Designing a minibinder against bacterial DNA polymerase III subunit beta

Target sequence: MGLIIESTENKKILITGTDIELQTLYGRVEFAARANGKTLEIALSTFASLEAFEAKASVITTSVPMGNLNVELEAGQAQDLDNSLMYMKAALEQEGYSVIIEE

Starting binder: QSPIDELKYFPSPRIAFAFLFYHLYGPEELTREKFEEIKRILEERGFDTSGLTFEEMADLHYIPRKDQ

This is the structural model for those sequences.
């Protein structure tokens, strides 16, 4: 499971150091829990496509920021892949990208 | 596949550390010796580990993905 991150009219995806635009990226999340039981750290990794990830390609550096998102969970929220994808999707949409969670 | 080889997928030194600790030592407690060893491995792979502290990494627990 991952994210399809799409450029929009207001937010382009550019390969770092170039003028090359991409229409989409494939995003993968990894996550870790702090011992306080409330804070979830979520890291985004981006790849040119799902096929690139499956072919063991390295991450691609673009204008879509990769890095940690720290989330304070509400009572009853699970520290799992589904919620991690949901929170990262929301964060990227706040940056102006269109994001779809993909099976 | 070696967990060290999978580091190329991680942009974050904090979660890369937690990932390595989970796979190399599993349920063991983080010690200062293990902390320094994992930092050296990450540095060899190009990560900036200067912001990592023992106390924070002892309290950060990697969660394996259920779809793996």
């Amino acid at each position: 499971m991952g994210l399809i991150i799409e450029s929009t009219e207001n937010k382009k995806i550019l390969i770092t150091g170039t003028d090359i635009e991409l229409q989409t990226l494939y995003g993968r999340v990894e996550f870790a829990a702090r011992a306080n039981g409330k804070t979830l750290e979520i890291a985004l990794s981006t790849f040119a496509s799902l096929e690139a990830f499956e072919a063991k390609a390295s991450v691609i550096t673009t204008s879509v920021p990769m890095g940690n998102l720290n989330v304070e969970l509400e009572a009853g929220q699970a520290q799992d892949l589904d919620n991690s994808l949901m929170y990262m999707k929301a964060a990227l949409e706040q940056e102006g990208y269109s994001v779809i969670i993909e099976e | 596949q070696s967990p060290i080889d999978e580091l190329k997928y991680f942009p974050s030194p904090r979660i890369a550390f937690a990932f390595l600790f989970y796979h190399l030592y599993g349920p063991e407690e983080l010690t200062r010796e293990k902390f320094e060893e994992i930092k050296r491995i990450l540095e060899e792979r190009g990560f900036d580990t200067s912001g990592l502290t023992f106390e924070e990494m002892a309290d950060l627990h990697y969660i394996p993905r259920k779809d793996q």

All structures and binding outcomes here are computer predictions, not measurements.

1. What does Pro11→Asn + His61→Arg do to the starting binder, the first parent? Loop residue Pro11 rests against target Ser45 and Met66, and strand residue His61 pairs backbone to backbone with target Ala33. The design ranks far higher and becomes the parent. Asn11 hydrogen-bonds to the target backbone at Thr46 and Ile60, binder Lys8 gains a backbone bond to target Val59, and Arg61 keeps the pairing. An amide can donate hydrogen bonds where proline cannot, which may explain the gain, though Arg61 could contribute.

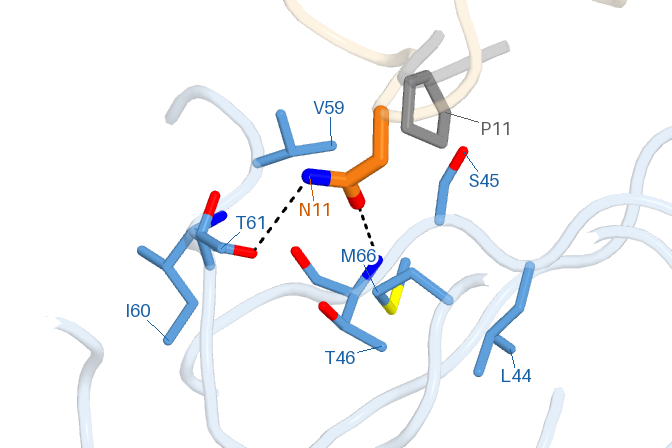
Pro11→Asn near target Thr46, Ile60 and Met66, with the old side chain gray, the new one orange and target residues blue. Dashes in these pictures mark polar contacts in a single prediction; a bond that most other predictions lack is treated as absent in the text.

2. How does Arg14→Lys + Asp59→Gly compare? Helical Arg14 forms a salt bridge with target Glu41, close to the like-charged Arg34, and Asp59 touches and backbone-bonds to target Ala35. The pair is predicted to be neutral, and the parent stays. Lysine preserves the salt bridge and glycine the backbone bond, so the essential chemistry seems to survive.

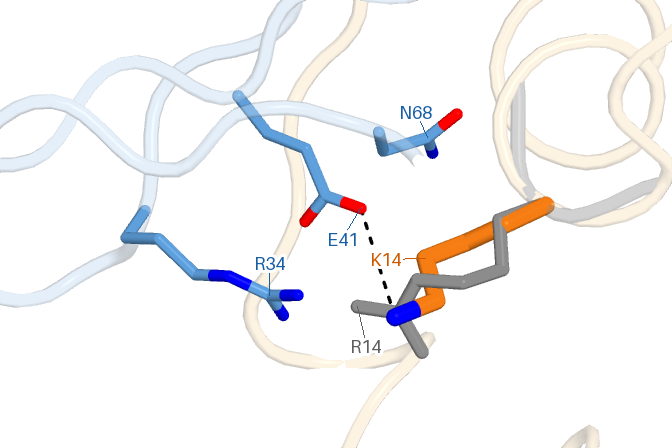
Arg14→Lys beside target Arg34 and Glu41.

3. What follows from Lys8→Tyr + Asp67→Ile? Lys8, in the first helix, hydrogen-bonds to the target backbone at Lys56 and Val59, while tail residue Asp67 touches target Leu81. The modelled interaction gets much weaker. Tyr8 merely leans on Lys56, Ile67 finds no lasting partner, and binder Asn11 trades its bond to target Thr46 for one to Leu44. A rigid ring may serve this target loop less well than lysine's flexible amine.

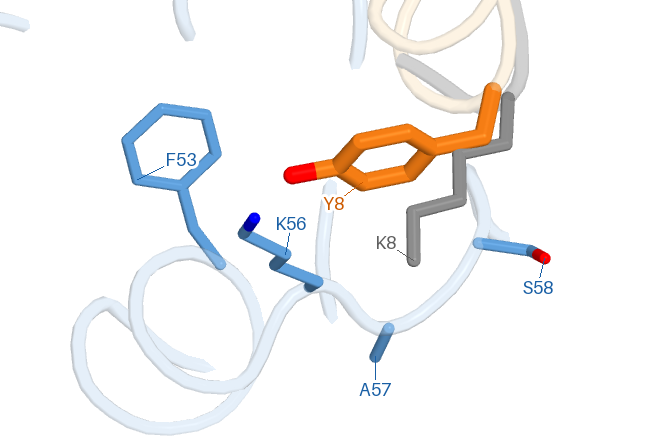
Lys8→Tyr beside target Lys56 and Ser58.

4. Consider Asn11→Arg + Ile63→Val + Asp67→Tyr: how does it rank? Asn11 bonds to target Thr46 and Ile60, Ile63 covers target Phe31 to Ala33 and Gln79, and Asp67 meets target Leu81. It ranks far below the parent. Arg11 keeps Ile60 and reaches Thr61 but misses Thr46, the shorter Val63 gives up Ala33 and Gln79, and Tyr67 holds nothing steadily. Any of these losses could matter.

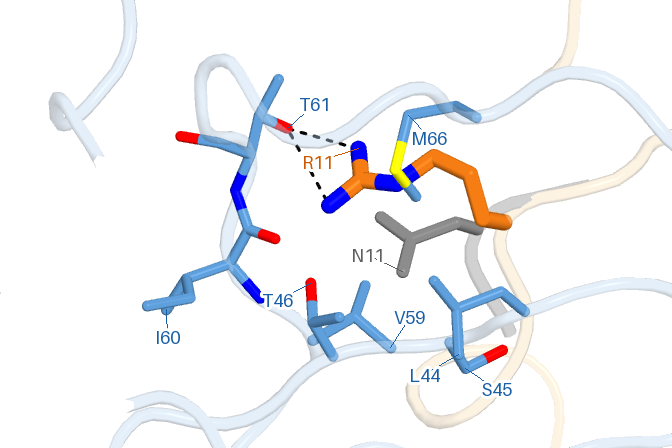
Asn11→Arg among target Thr46, Ile60 and Thr61.

5. What is the effect of Ile15→Met + Lys34→Gln + Lys66→Asn? Ile15, in the second helix, lies against target Glu30, Phe31 and Ala43, whereas neither binder lysine has a steady partner. This is predicted to improve binding, and the design becomes the parent. Met15 extends the contact to target Ala32 and Glu41, Gln34 stays free, and Asn66 grazes target Leu81. A flexible, unbranched chain probably fits these strands better, although removing positive charge may also help.

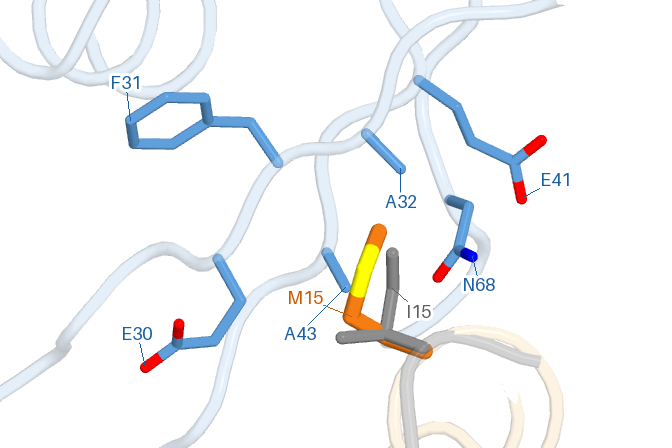
Ile15→Met over target Glu30, Ala32, Glu41 and Ala43.

6. Where does Asn11→Pro + Met15→Phe + Arg65→Asn land? Asn11 bonds to target Thr46 and Ile60, and Met15 spans the strands around target Ala32 and Ala43. Loop residue Arg65 bonds to the target backbone at Met1 and Val29 and lies along Arg28, Glu30 and Leu81. The design ranks far lower, and the parent stays. No reliable complex emerges, so lost hydrogen bonds and crowding by phenylalanine are only possible causes.

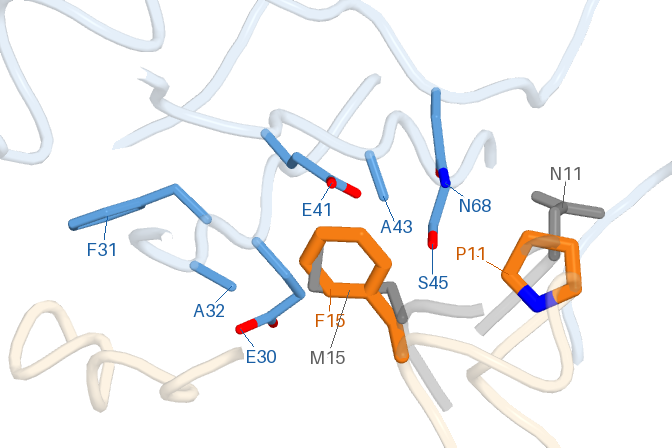
Met15→Phe and Asn11→Pro near target Glu30, Ala43 and Ser45.

7. How about Asn11→Phe + Ile63→Val + Arg65→Asn? Asn11 and Arg65 bond to the target backbone, and Ile63 covers target Phe31 to Ala33. The set is predicted to be strongly deleterious. The binder's placement becomes uncertain, perhaps because a phenyl ring cannot replace the amide's bonds and the other new side chains have less reach.

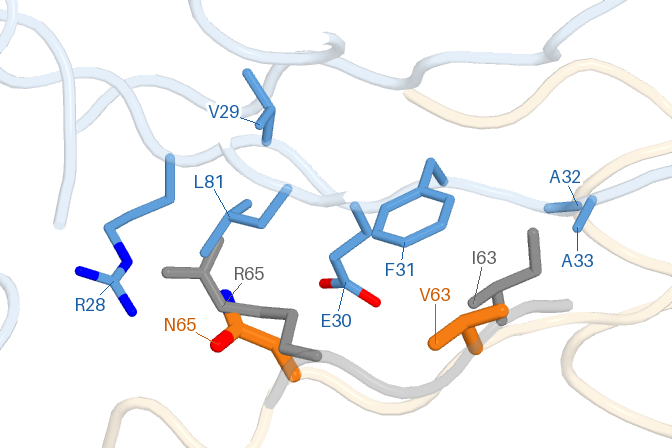
Arg65→Asn and Ile63→Val along target Arg28 to Ala33.

8. What happens with Tyr9→Asn + Ile63→Phe? Helical Tyr9 nestles against target Phe47, Phe53 and Lys56, and Ile63 sits over target Phe31 to Ala33. The modelled interaction weakens greatly. The binder shifts: Asn9 touches only target Val59, Phe63 retains only Phe31, and binder Lys8 loses its hydrogen bonds to the target loop. A small amide probably cannot fill the aromatic patch, and the ring at 63 may fit poorly.

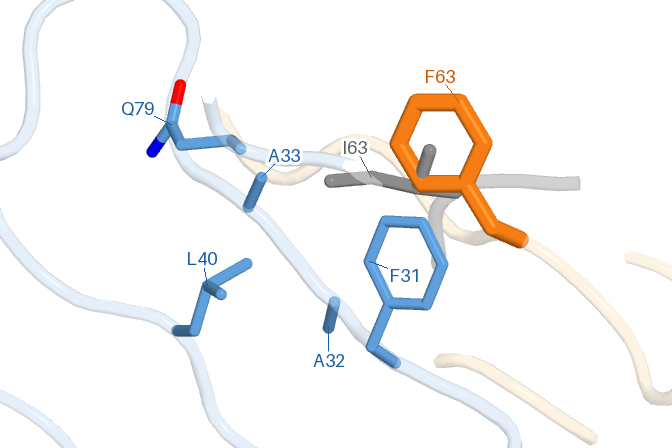
Ile63→Phe near target Phe31, Ala32 and Ala33.

9. What comes of Lys8→Arg + Tyr9→Phe + Arg65→Lys? Lys8 bonds to target Lys56 and Val59, Tyr9 meets target Phe47 and Phe53, and Arg65 bonds to target Met1 and Val29. These substitutions are predicted to impair binding severely. With no trustworthy structure, the cause is unclear, but keeping charge and aromatic character appears insufficient.

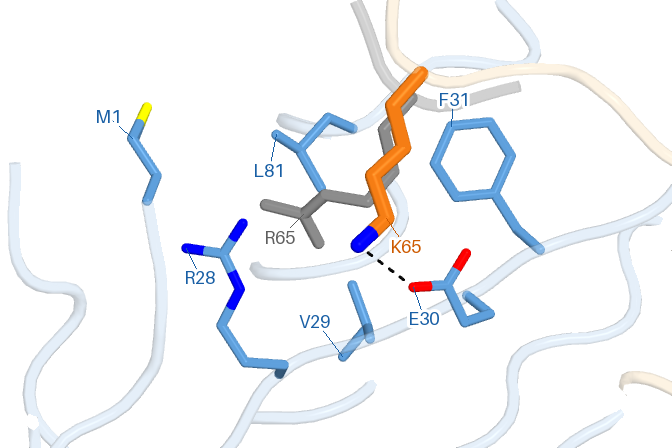
Arg65→Lys near target Met1, Val29 and Glu30.

10. How does Tyr9→Ala + Leu60→Ile + Pro64→Leu fare? Tyr9 occupies the target's aromatic patch, strand residue Leu60 contacts target Ala32, Arg34 and Glu41, and Pro64 just brushes target Phe31. It ranks much lower. The model finds no dependable arrangement. Losing the tyrosine ring is a plausible cause, though the other changes could disturb the binder's strand and following loop.

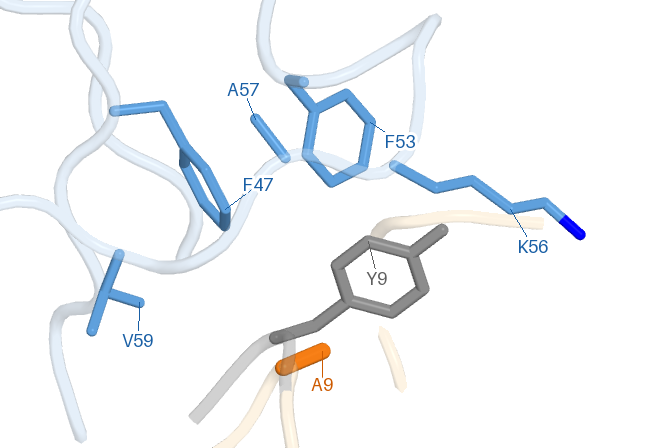
Tyr9→Ala beside target Phe47, Phe53 and Lys56.

11. What results from Arg61→Lys + Tyr62→Val + Asp67→Asn? Arg61 pairs with target Ala33, its strand neighbor Tyr62 hydrogen-bonds to target Glu30, and Asp67 now bonds to the backbone of target Met1. The predicted effect is strongly deleterious. The complex is too uncertain to read, but valine cannot supply tyrosine's hydroxyl, which may be part of the cost.

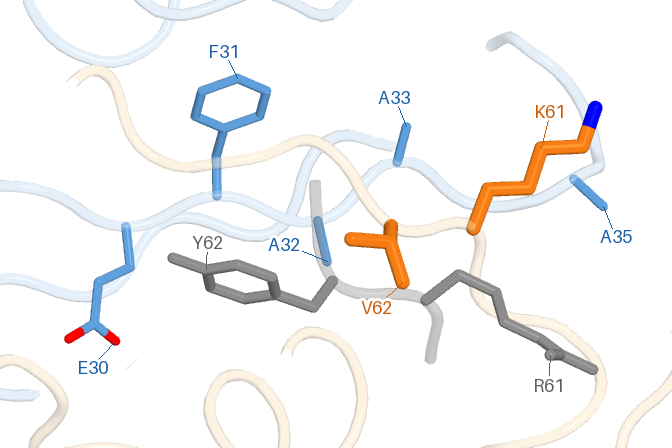
Arg61→Lys and Tyr62→Val along target Glu30 to Ala33.

12. What does Lys8→Glu + Phe10→Val + Tyr62→Phe change? Lys8 engages the target loop from Lys56 to Val59, while Phe10 and Tyr62 both rest on target Glu30. The modelled interaction becomes far weaker. Glu8 has no stable contact, Val10 and Phe62 only skim the target, and binder Asn11 loses its bonds to target Thr46 and Ile60. Glutamate cannot donate to backbone carbonyls as lysine can, and the lost ring and hydroxyl probably loosen the hold on Glu30.

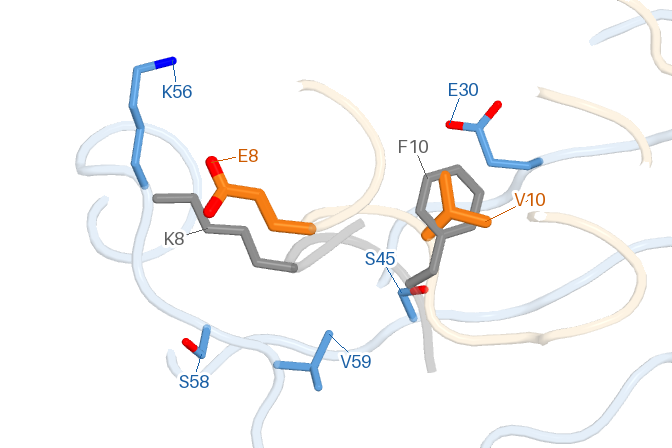
Lys8→Glu and Phe10→Val near target Glu30, Ser45 and Lys56.

13. How does Asn11→Lys + Arg61→His + Asp67→Asn rank? These residues bond to the target backbone at Thr46 and Ile60, at Ala33, and at Met1, respectively. The design falls far below the parent. His61 keeps its pairing, but Lys11 only grazes target Met66 and Asn68, and both Asn67 and binder Arg65 let go of Met1. Position 11 seems to need a short amide rather than just any hydrogen-bond donor.

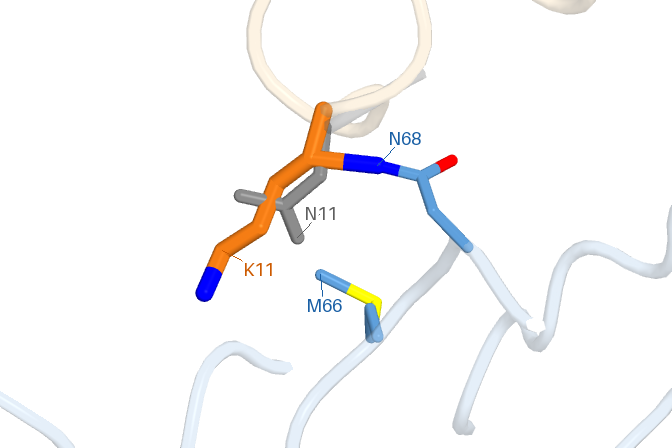
Asn11→Lys near target Met66 and Asn68, with the parent overlaid on the new pose.

14. What about Tyr62→Lys + Ile63→Met + Arg65→Lys? This stretch follows the target strand, with Tyr62 bonded to Glu30, Ile63 to Phe31 and Arg65 to Val29. Binding is predicted to be heavily impaired. No convincing pose is found, so contacts cannot explain the result, although this segment may depend on particular side-chain shapes.

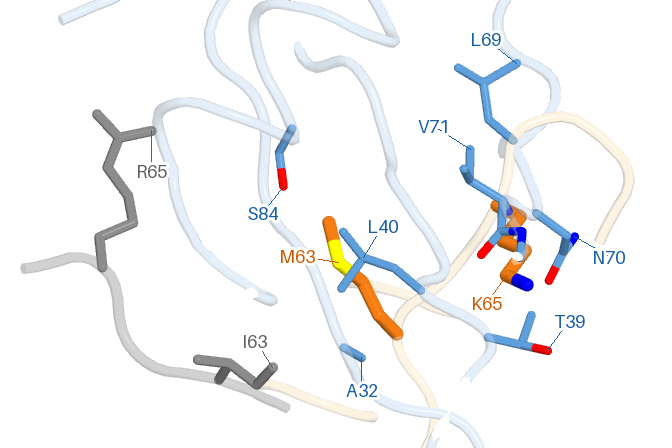
Ile63→Met and Arg65→Lys overlaid on the parent's pose, with target Ala32, Leu40 and Val71 among the residues drawn.

15. What does Met15→Ile + Arg61→His do? Met15 contacts target Glu30 to Ala32, Glu41 and Ala43, and Arg61 pairs with target Ala33. The design ranks much lower. Ile15 touches only target Glu30, Ile42 and Ala43, His61 keeps the pairing, and binder Asn11 loses its bonds to target Thr46 and Ile60. Since isoleucine was tolerated alongside Arg61 in design 1, the arginine may matter in a way its own contacts do not show.

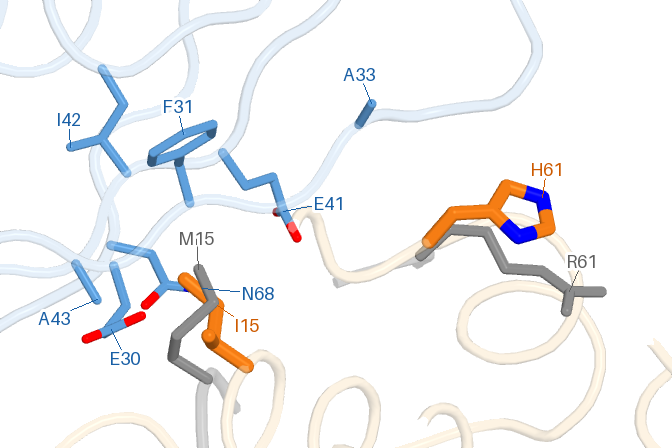
Met15→Ile and Arg61→His near target Glu30, Ala33 and Ala43.

16. Where does Met15→Glu + Arg65→Lys leave the binder? Met15 lies between target Glu30 and Glu41, and Arg65 bonds to target Met1 and Val29. The pair is predicted to be highly deleterious. No pose is well supported. A carboxylate between those glutamates would probably be repelled, and lysine lacks arginine's broad hydrogen-bonding group.

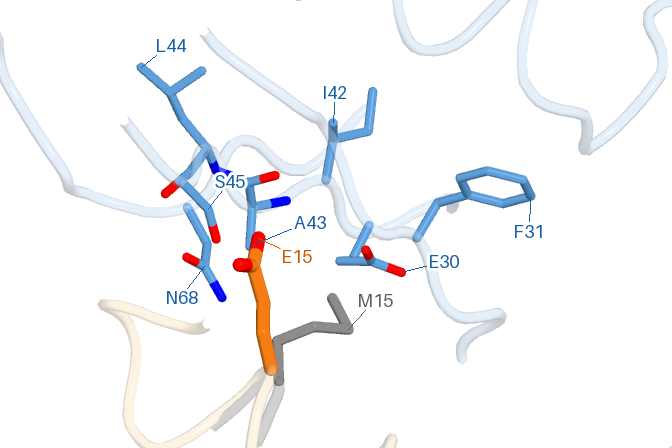
Met15→Glu overlaid on the parent's pose, near target Glu30 and Ala43.

17. What is the outcome of Tyr9→Trp + Asp59→Asn? Tyr9 sits against target Phe47, Phe53 and Lys56, and Asp59 backbone-bonds to target Ala35. The modelled interaction gets far weaker, and the binder's position is unresolved. Because glycine was tolerated at 59 in design 2, an oversized tryptophan is the likelier cause.

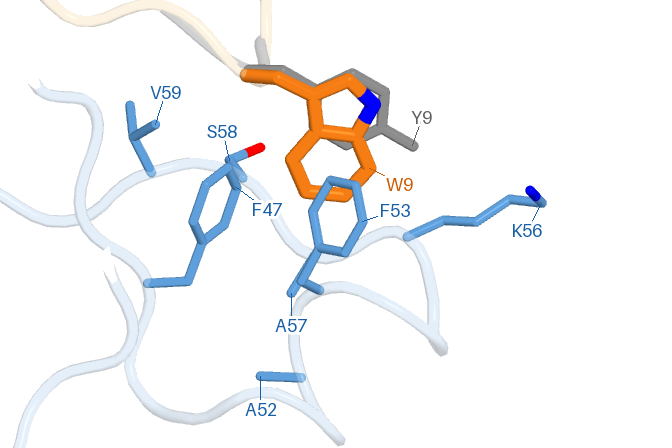
Tyr9→Trp overlaid on the parent's pose, beside target Phe47, Phe53 and Lys56.

Design 5 is the best overall. It carries Pro11→Asn + Ile15→Met + Lys34→Gln + His61→Arg + Lys66→Asn, ranks far above the start and has a confidently predicted interface.

Final binder: QSPIDELKYFNSPRMAFAFLFYHLYGPEELTREQFEEIKRILEERGFDTSGLTFEEMADLRYIPRNDQ

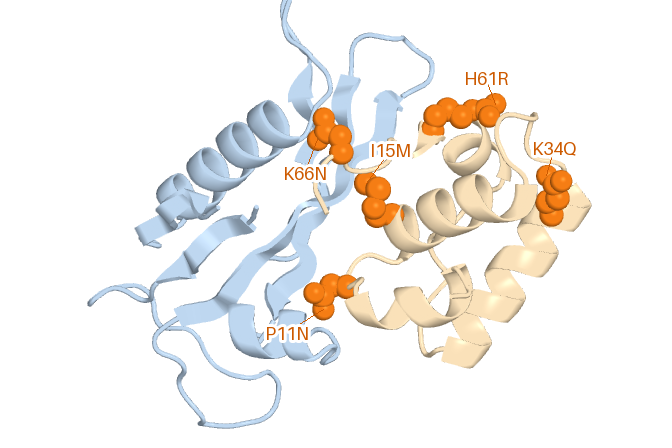
The final complex, with the target pale blue, the binder pale orange and side chains that differ from the start as orange spheres.

What does this target want? No substitution was tested alone, so individual preferences are inferences. The predictions favor binder Lys8 and Asn11 as hydrogen-bond donors to the target backbone, Tyr9 against target Phe47 and Phe53, and a flexible, nonpolar Met15 between target Glu30 and Glu41. They also favor binder Leu60, Arg61, Tyr62 and Ile63 running along the target strand, with the rings of Phe10 and Tyr62 on target Glu30, and Arg65 and Asp67 holding target Met1. Binder position 14 accepts either arginine or lysine opposite target Glu41, and 59 seems to act mainly through its backbone. The predictions argue against resizing the side chains at 9, 11 or 63, placing an acid at 8 or 15, restoring His61, or replacing Arg65, even with lysine.